# Side-chain swaps at an antibody interface with an HTH HARE-type domain

The starting design was an antibody Fv that sat across the helices and adjoining loops of an HTH HARE-type domain-containing protein from Actinomycetes. Every gain, loss and neutral result here, like every structure, was computed rather than measured.

Target sequence: MAERRRPGAVRDSILRAYDAQKKGSELTVAEIRDAVSADLGEDVPSSSVRSYLNINTPDKFIRTARGTYRLVRR

Starting design: VH: QVQLVQSGAEVKKPGASVKVSCKGSGYTFTNYFIHWVRQAPGQRLEWIGEILSSSGSTRYNQKFKGRVTLTVDISASTAYMELSSLRSEDTAVYYCARAGFLNPPFDIWGQGTLVTVSS VL: DVVMTQSPLSLPVTPGEPASISCRSSQSVQLSSGKNFLNWYLQKPGQSPQLLIYGASIRFSGVPDRFSGSGSGTDFTLKISRVEAEDVGVYYCMQKLRLPPTFGQGTKVEIK

Predicted complex (target, then binder):
Amino acid sequence: MAERRRPGAVRDSILRAYDAQKKGSELTVAEIRDAVSADLGEDVPSSSVRSYLNINTPDKFIRTARGTYRLVRR
Amino acid sequence: QVQLVQSGAEVKKPGASVKVSCKGSGYTFTNYFIHWVRQAPGQRLEWIGEILSSSGSTRYNQKFKGRVTLTVDISASTAYMELSSLRSEDTAVYYCARAGFLNPPFDIWGQGTLVTVSS
Amino acid sequence: DVVMTQSPLSLPVTPGEPASISCRSSQSVQLSSGKNFLNWYLQKPGQSPQLLIYGASIRFSGVPDRFSGSGSGTDFTLKISRVEAEDVGVYYCMQKLRLPPTFGQGTKVEIK
Repeated sequence: MAERRRPGAVRDSILRAYDAQKKGSELTVAEIRDAVSADLGEDVPSSSVRSYLNINTPDKFIRTARGTYRLVRR
Repeated sequence: QVQLVQSGAEVKKPGASVKVSCKGSGYTFTNYFIHWVRQAPGQRLEWIGEILSSSGSTRYNQKFKGRVTLTVDISASTAYMELSSLRSEDTAVYYCARAGFLNPPFDIWGQGTLVTVSS
Repeated sequence: DVVMTQSPLSLPVTPGEPASISCRSSQSVQLSSGKNFLNWYLQKPGQSPQLLIYGASIRFSGVPDRFSGSGSGTDFTLKISRVEAEDVGVYYCMQKLRLPPTFGQGTKVEIK
């Protein structure tokens, strides 16, 4: 088994990306993809990132511009 | 100014443990990772692990798994590395370095902590 | 682990002359996006490492423009267009794509 991504790895990495940011930070899909790919050590498709963000908007994220998202703070 | 200040040099016997501190100042501690890297005499820099200061989430170099524990005290803006079951080959200068999640990688380093393990 | 191999390991230079350091990785450190996760650090005598270049070619803030990085995939180069006395020390490449992050052996640059 050369490579295998555990369930929720992309989700956890995206949330880590925001947790390592100033509160209210906005990140683009491209920025998240590159950071998450480096965090996981493998290419992560833009579609995986975009899908997670879209499914969780507006519950966890706010879309602040085309392809740009901010994490909702409680 | 942004800086990381580490605890002082340690001399240990084989089998003991050491705990090195790394205090951040001049920046928002919870926005960054703290990584730990060591340099034994005449050897390469070697990555030990990372901790996300906000959550305490960790990843370790498998070479050290089971012997290393990384922790943070957010209220003190301080990260800690504890290395147990010390061997003579653990003699090295231990650095902390901060990194953003995206960039930059290891932009600020601590001054280093010499740990000497001798029988 | 990804093995990072630097050459030369020792590089005596005359001030004002160029210097070039090679770094090769045993596996690609480039994502399909084209981005390279290859960084360069300088450790001056008695100091901690300092970041010079990240992303193979991006100069970190405050780094003089005489430093430049290039390369992709598995082959990378750091160039110093005109070496100055304060540039002496050990230069390391490092990959931060594959876990664990790994460093090269170092290239000691010194004035001859």

Antibody residues carry H: or L: for the heavy or light chain, and target residues have no prefix. Numbering is sequential along each chain.

On the heavy side, H:F33, H:L52 and H:F101 gathered around R16 and A20, while H:R59 formed a salt bridge with D39. The light chain's CDR-L1 loop lay along the stretch from R33 to D43, and CDR-L3 reached A38 and G41. Each variant was built on the baseline, meaning the best design so far, and compared with it.

## CDR-L1 and CDR-H1, on opposite sides of the site

The first variant, L:L31H, was predicted to be very harmful. The leucine had rested against S37 and D43, and with histidine there the antibody could not be placed reliably on the target. A rigid, polar ring may have been a poor substitute for a branched hydrocarbon.

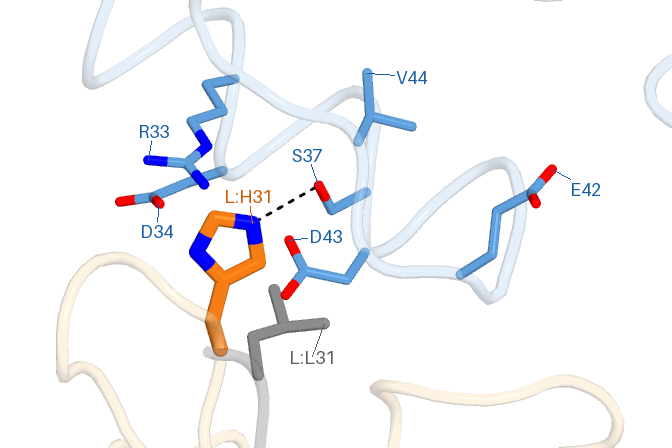
The L:L31H swap, with the old side chain in gray, the new one in orange, and target residues including S37 and D43 in blue. These views use one predicted model apiece and draw its polar contacts as dashes; the discussion ignores those that don't recur across predictions.

With L:L31R, predicted binding was far weaker. Arginine might seem a natural partner for the acidic D43, but no dependable pose emerged to show such a pairing. Leucine's packing on S37 and D43 probably mattered more than the chance of a salt bridge.

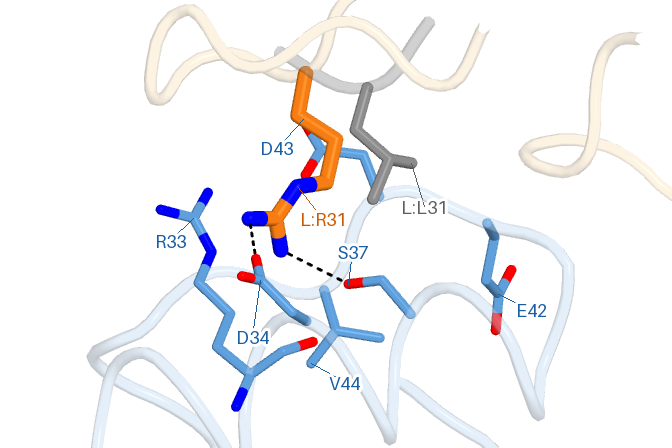
L:L31R beside target residues S37, E42 and D43.

The paired CDR-H1 swaps H:N31T and H:F33S were computed to be unfavorable. H:N31 had touched Q21 and K22, whereas threonine touched A20. H:F33 had covered R16 and A20, but serine made no lasting contact, and H:L52 and H:F101 also lost A20. Thinner packing on this helix was a plausible cause, though neither swap could be blamed alone.

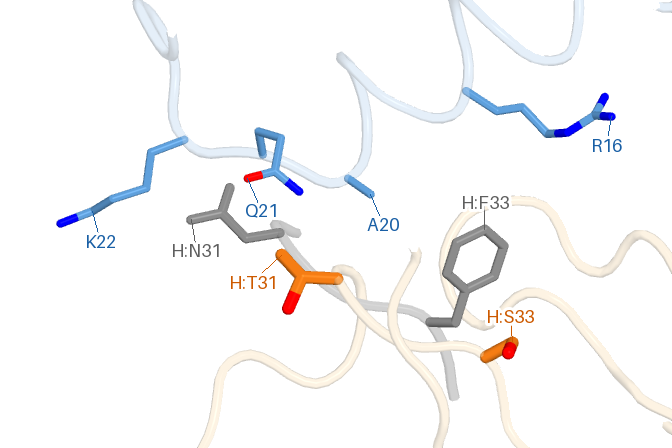
H:N31T and H:F33S with target residues R16, A20, Q21 and K22.

L:L31K was predicted to be strongly harmful. In place of a leucine seated on S37 and D43, there was again no trustworthy arrangement of the complex. Together with histidine and arginine, lysine suggested that this position needed nonpolar bulk despite its polar surroundings.

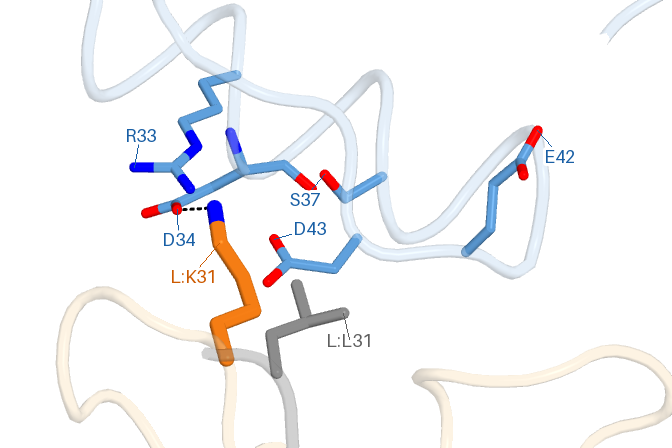
L:L31K near target residues D34, S37 and D43.

## The CDR3 loops and their neighbors

In CDR-L3, L:R98E weakened predicted binding. Arginine had made a hydrogen bond to the backbone of G41, which glutamate only grazed. A charged carboxylate cannot donate a hydrogen bond to a backbone carbonyl, and a new contact between L:F37 and D34 apparently did not make up the loss.

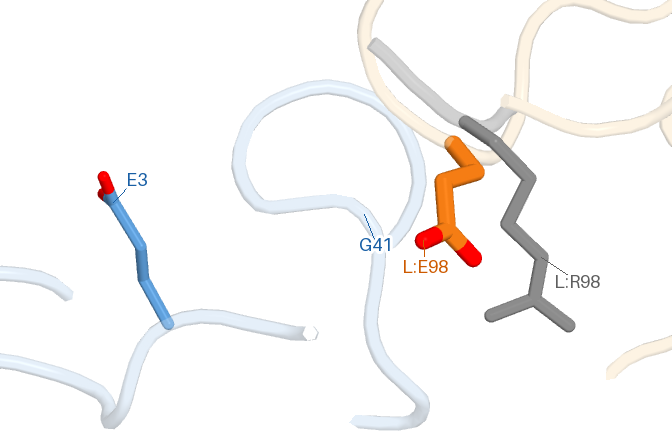
L:R98E with target residues E3 and G41.

Combining H:L102F with L:K35S was predicted to be harmless, with no gain either. The leucine had touched A35, and the lysine had formed a salt bridge with D34. Afterward the antibody sat differently, with H:F102 against V72 and R73 and L:S35 hydrogen-bonded to Q21. A similar outcome thus concealed a different interface and said little about either swap in the original pose. Neither was kept.

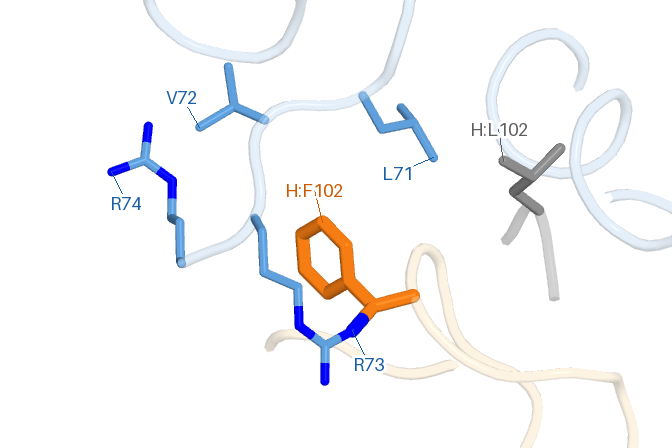
H:L102F near target residues V72 and R73, with the old binder laid onto the new pose.

H:F101W together with L:L31N was computed to be highly unfavorable. The phenylalanine had spanned R16, A17, A20, A35 and D39, and the leucine had met S37 and D43. The variant gave no reliable pose from which to read new contacts. Asparagine fitted the pattern of polar replacements for L:L31, but this pair could not separate the two effects.

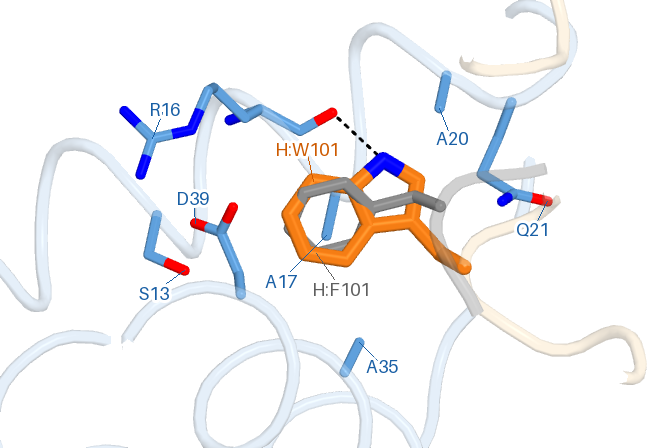
H:F101W among target residues R16, A17, A20, A35 and D39.

Predicted binding was about the same with H:F33V, which was not carried forward. Valine gave up the ring's contacts with R16 and A20, and H:L52 lost A20 as well. The ring therefore seemed dispensable. The earlier penalty for H:N31T with H:F33S might instead have come from the threonine, from serine's small size and polarity, or from both.

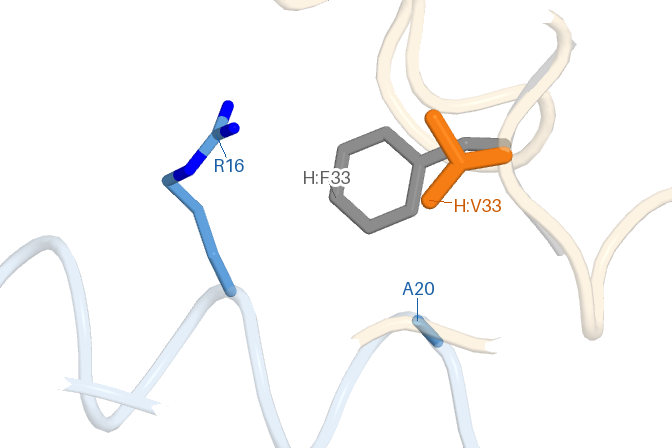
H:F33V beside target residues R16 and A20.

## Along the light-chain loops

L:R98K was predicted to be helpful, and this variant became the baseline. Lysine preserved the hydrogen bond to the G41 backbone that glutamate had lost. Nearby, L:L31 gained contact with E42 and L:L97 with G41. In exchange, H:N31 left Q21, and the hydrogen bonds from L:S32 to R33 and from L:S33 to D34 disappeared. The slimmer donor may have let the light chain settle closer to the target's G41 loop.

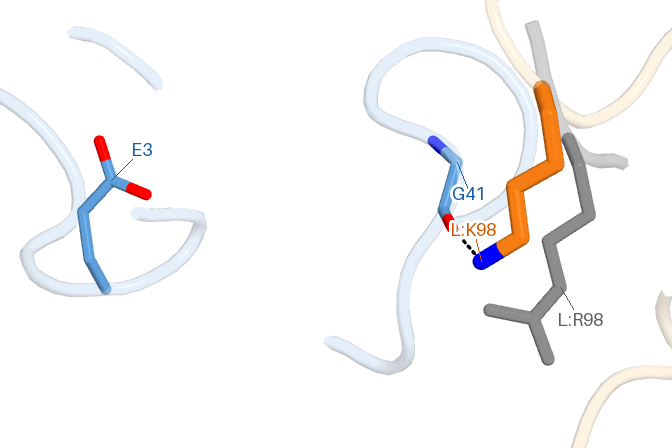
L:R98K with target residues E3 and G41.

In CDR-L1, L:S32K was computed to be neutral and was set aside. Serine had hydrogen-bonded to D43 through both its backbone and its side chain. Lysine retained the backbone bond and leaned against D43 without forming a salt bridge, while L:K35 gained packing against D34. The backbone bond, which needs no particular side chain, may explain the tolerance.

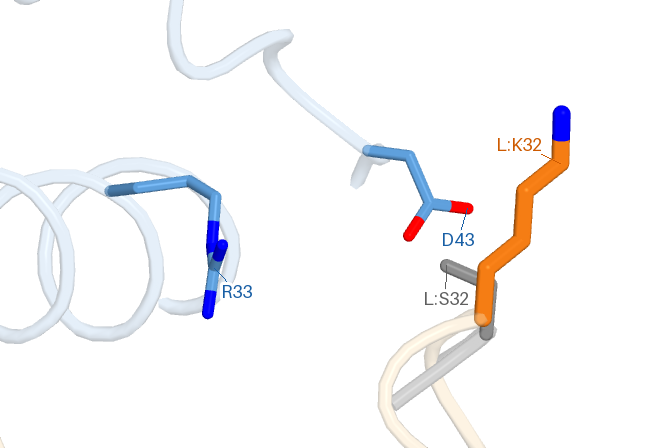
L:S32K beside target residues R33 and D43.

Predicted binding grew stronger with L:F37Y, which joined L:K98 in the baseline. Both rings lay against A38, whose small methyl group suits a flat aromatic face. Tyrosine's added hydroxyl made no new hydrogen bond to the target, so the contacts did not explain the gain.

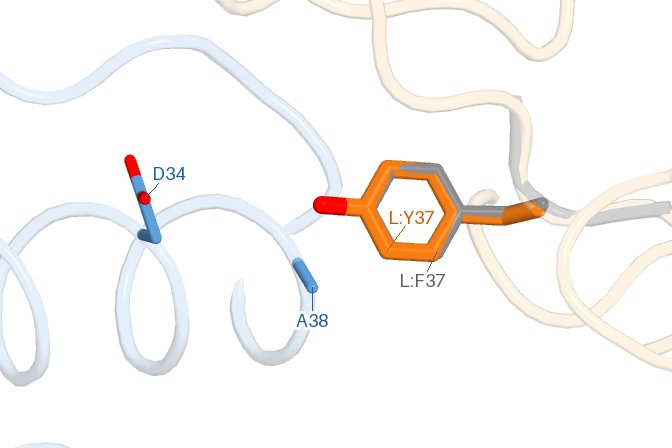
L:F37Y with target residues D34 and A38.

The CDR-L2 swap L:I58N was predicted to be harmless but brought no benefit, leaving the baseline as it was. Neither residue held a contact with the target, which probably explained why a sharp change in polarity mattered so little.

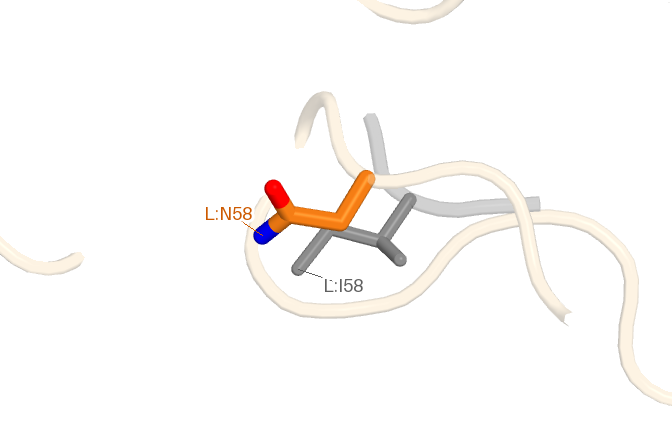
L:I58N, with no target residue close enough to be drawn.

## The heavy chain around the R16 to A20 helix

On its own, H:F101W was computed to be unfavorable. In this baseline, phenylalanine bridged two target helices, touching R16 and A17 on one and A35 and D39 on the other. Tryptophan kept A17 and A35 but traded R16 and D39 for A20 and Q21, and L:L97 came away from A38. The larger ring seemed to fit differently enough to disturb the light chain too. This penalty was milder than when L:L31N was included, hinting that asparagine had added harm, although the baselines differed.

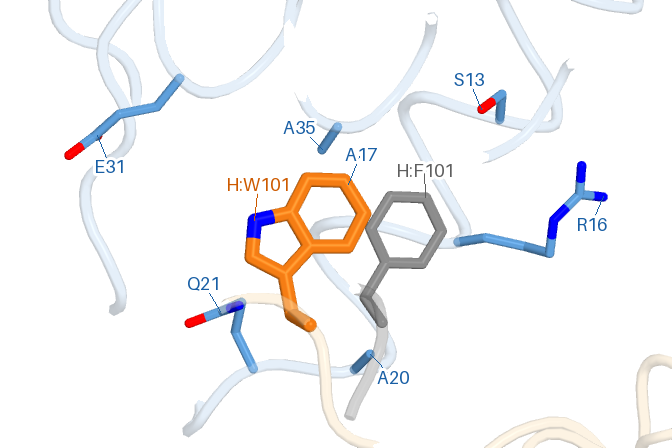
H:F101W among target residues R16, A17, A20, Q21 and A35.

The pair H:S55T and H:P105I strengthened predicted binding, and both swaps entered the baseline. In CDR-H2, serine had only brushed D19, whereas threonine, with its extra methyl group, packed against it. In CDR-H3, neither proline nor isoleucine held the target, but nearby H:L102 gained contact with Q21. Removing proline's backbone constraint could have adjusted that loop. Since neither swap was tested alone, the credit belonged to the pair.

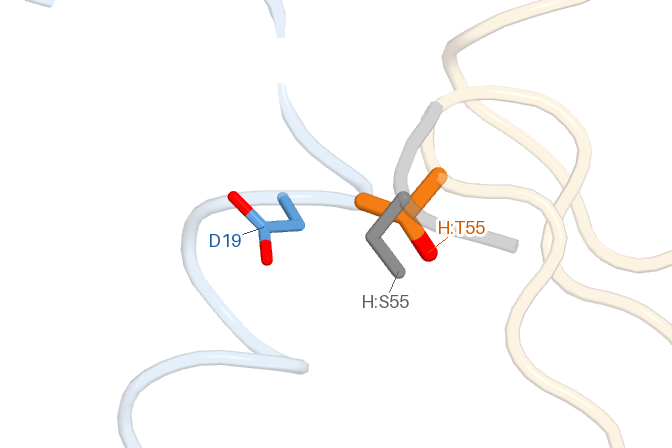
H:S55T beside target residue D19.

H:L52W was predicted to be harmful. Leucine had lain against D19 and A20. Tryptophan kept both, reached R16 and hydrogen-bonded to D19, while H:F101 gained S13 and L:S32 regained its bond to R33. However, H:T55 lost its packing on D19, and the hydrogen bond from H:S54 moved from that residue's backbone to its side chain. The bulky ring may have displaced well-seated neighbors, a cost that its added contacts did not repay.

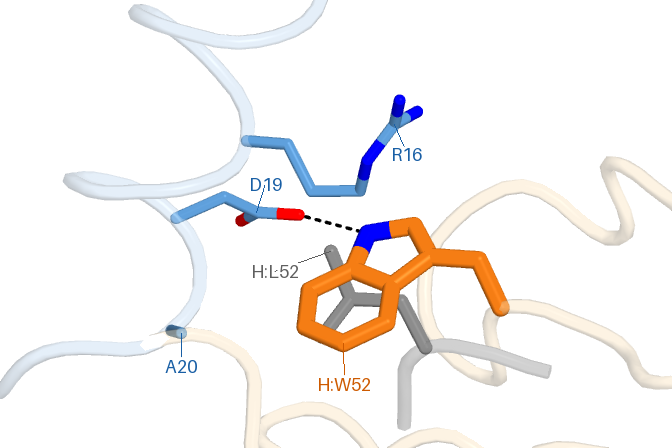
H:L52W with target residues R16, D19 and A20.

In CDR-H1, H:T30H left predicted binding essentially unchanged and was not adopted. Threonine had skimmed D19 and A20, and histidine skimmed only D19, as might be expected at the rim of an interface. H:N31 gained packing on K22 and H:E50 a salt bridge with R16, without a clear net effect.

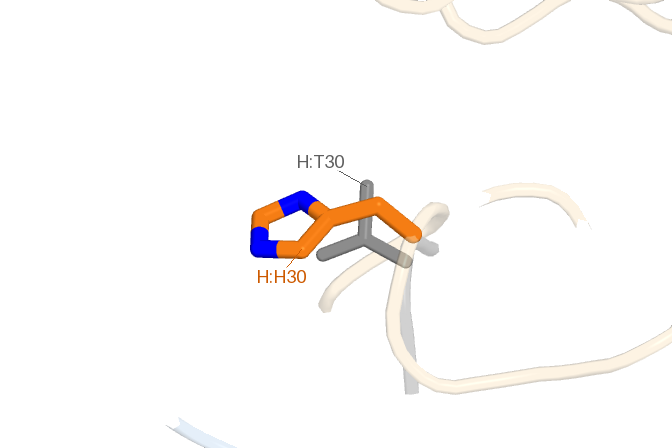
H:T30H, with no target residue near enough to be shown.

## The interface as a whole

The best design carried L:R98K, L:F37Y, H:S55T and H:P105I. Its predicted binding was far stronger than that of the starting design, and its interface was modelled with confidence.

Final design: VH: QVQLVQSGAEVKKPGASVKVSCKGSGYTFTNYFIHWVRQAPGQRLEWIGEILSSTGSTRYNQKFKGRVTLTVDISASTAYMELSSLRSEDTAVYYCARAGFLNPIFDIWGQGTLVTVSS VL: DVVMTQSPLSLPVTPGEPASISCRSSQSVQLSSGKNYLNWYLQKPGQSPQLLIYGASIRFSGVPDRFSGSGSGTDFTLKISRVEAEDVGVYYCMQKLKLPPTFGQGTKVEIK

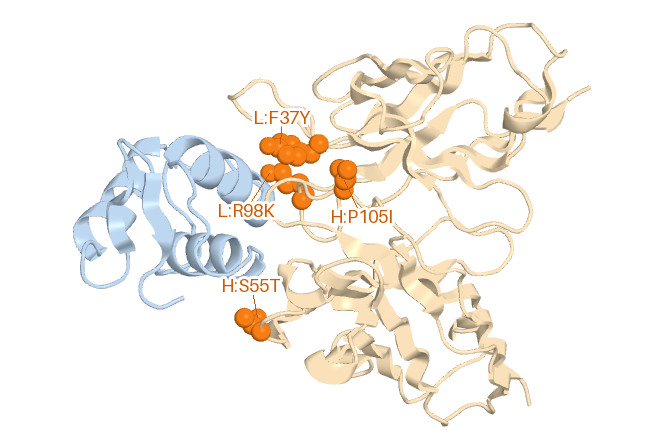
The whole final complex, with the target in pale blue, the binder in pale orange, and side chains that differ from the start as orange spheres.

Against this target, the predictions favored well-fitted nonpolar side chains bordered by polar contacts. Phenylalanine at H:101 bridged the two helices, and leucines at H:52 and L:31 covered D19 and A20 on one side and S37, E42 and D43 on the other. Tyrosine was preferred to phenylalanine at L:37, over A38. At L:98, the G41 backbone called for a hydrogen-bond donor, with lysine ahead of arginine. Threonine at H:55, against D19, was favored in company with isoleucine at H:105. The salt bridges from H:R59 to D39 and from L:K35 to D34 remained, though no variant isolated their worth.

The predictions argued most strongly against polar or positively charged residues at L:31, even with acidic target residues nearby. They also disfavored glutamate at L:98, tryptophan at H:52 or H:101, and the combination of H:N31T and H:F33S.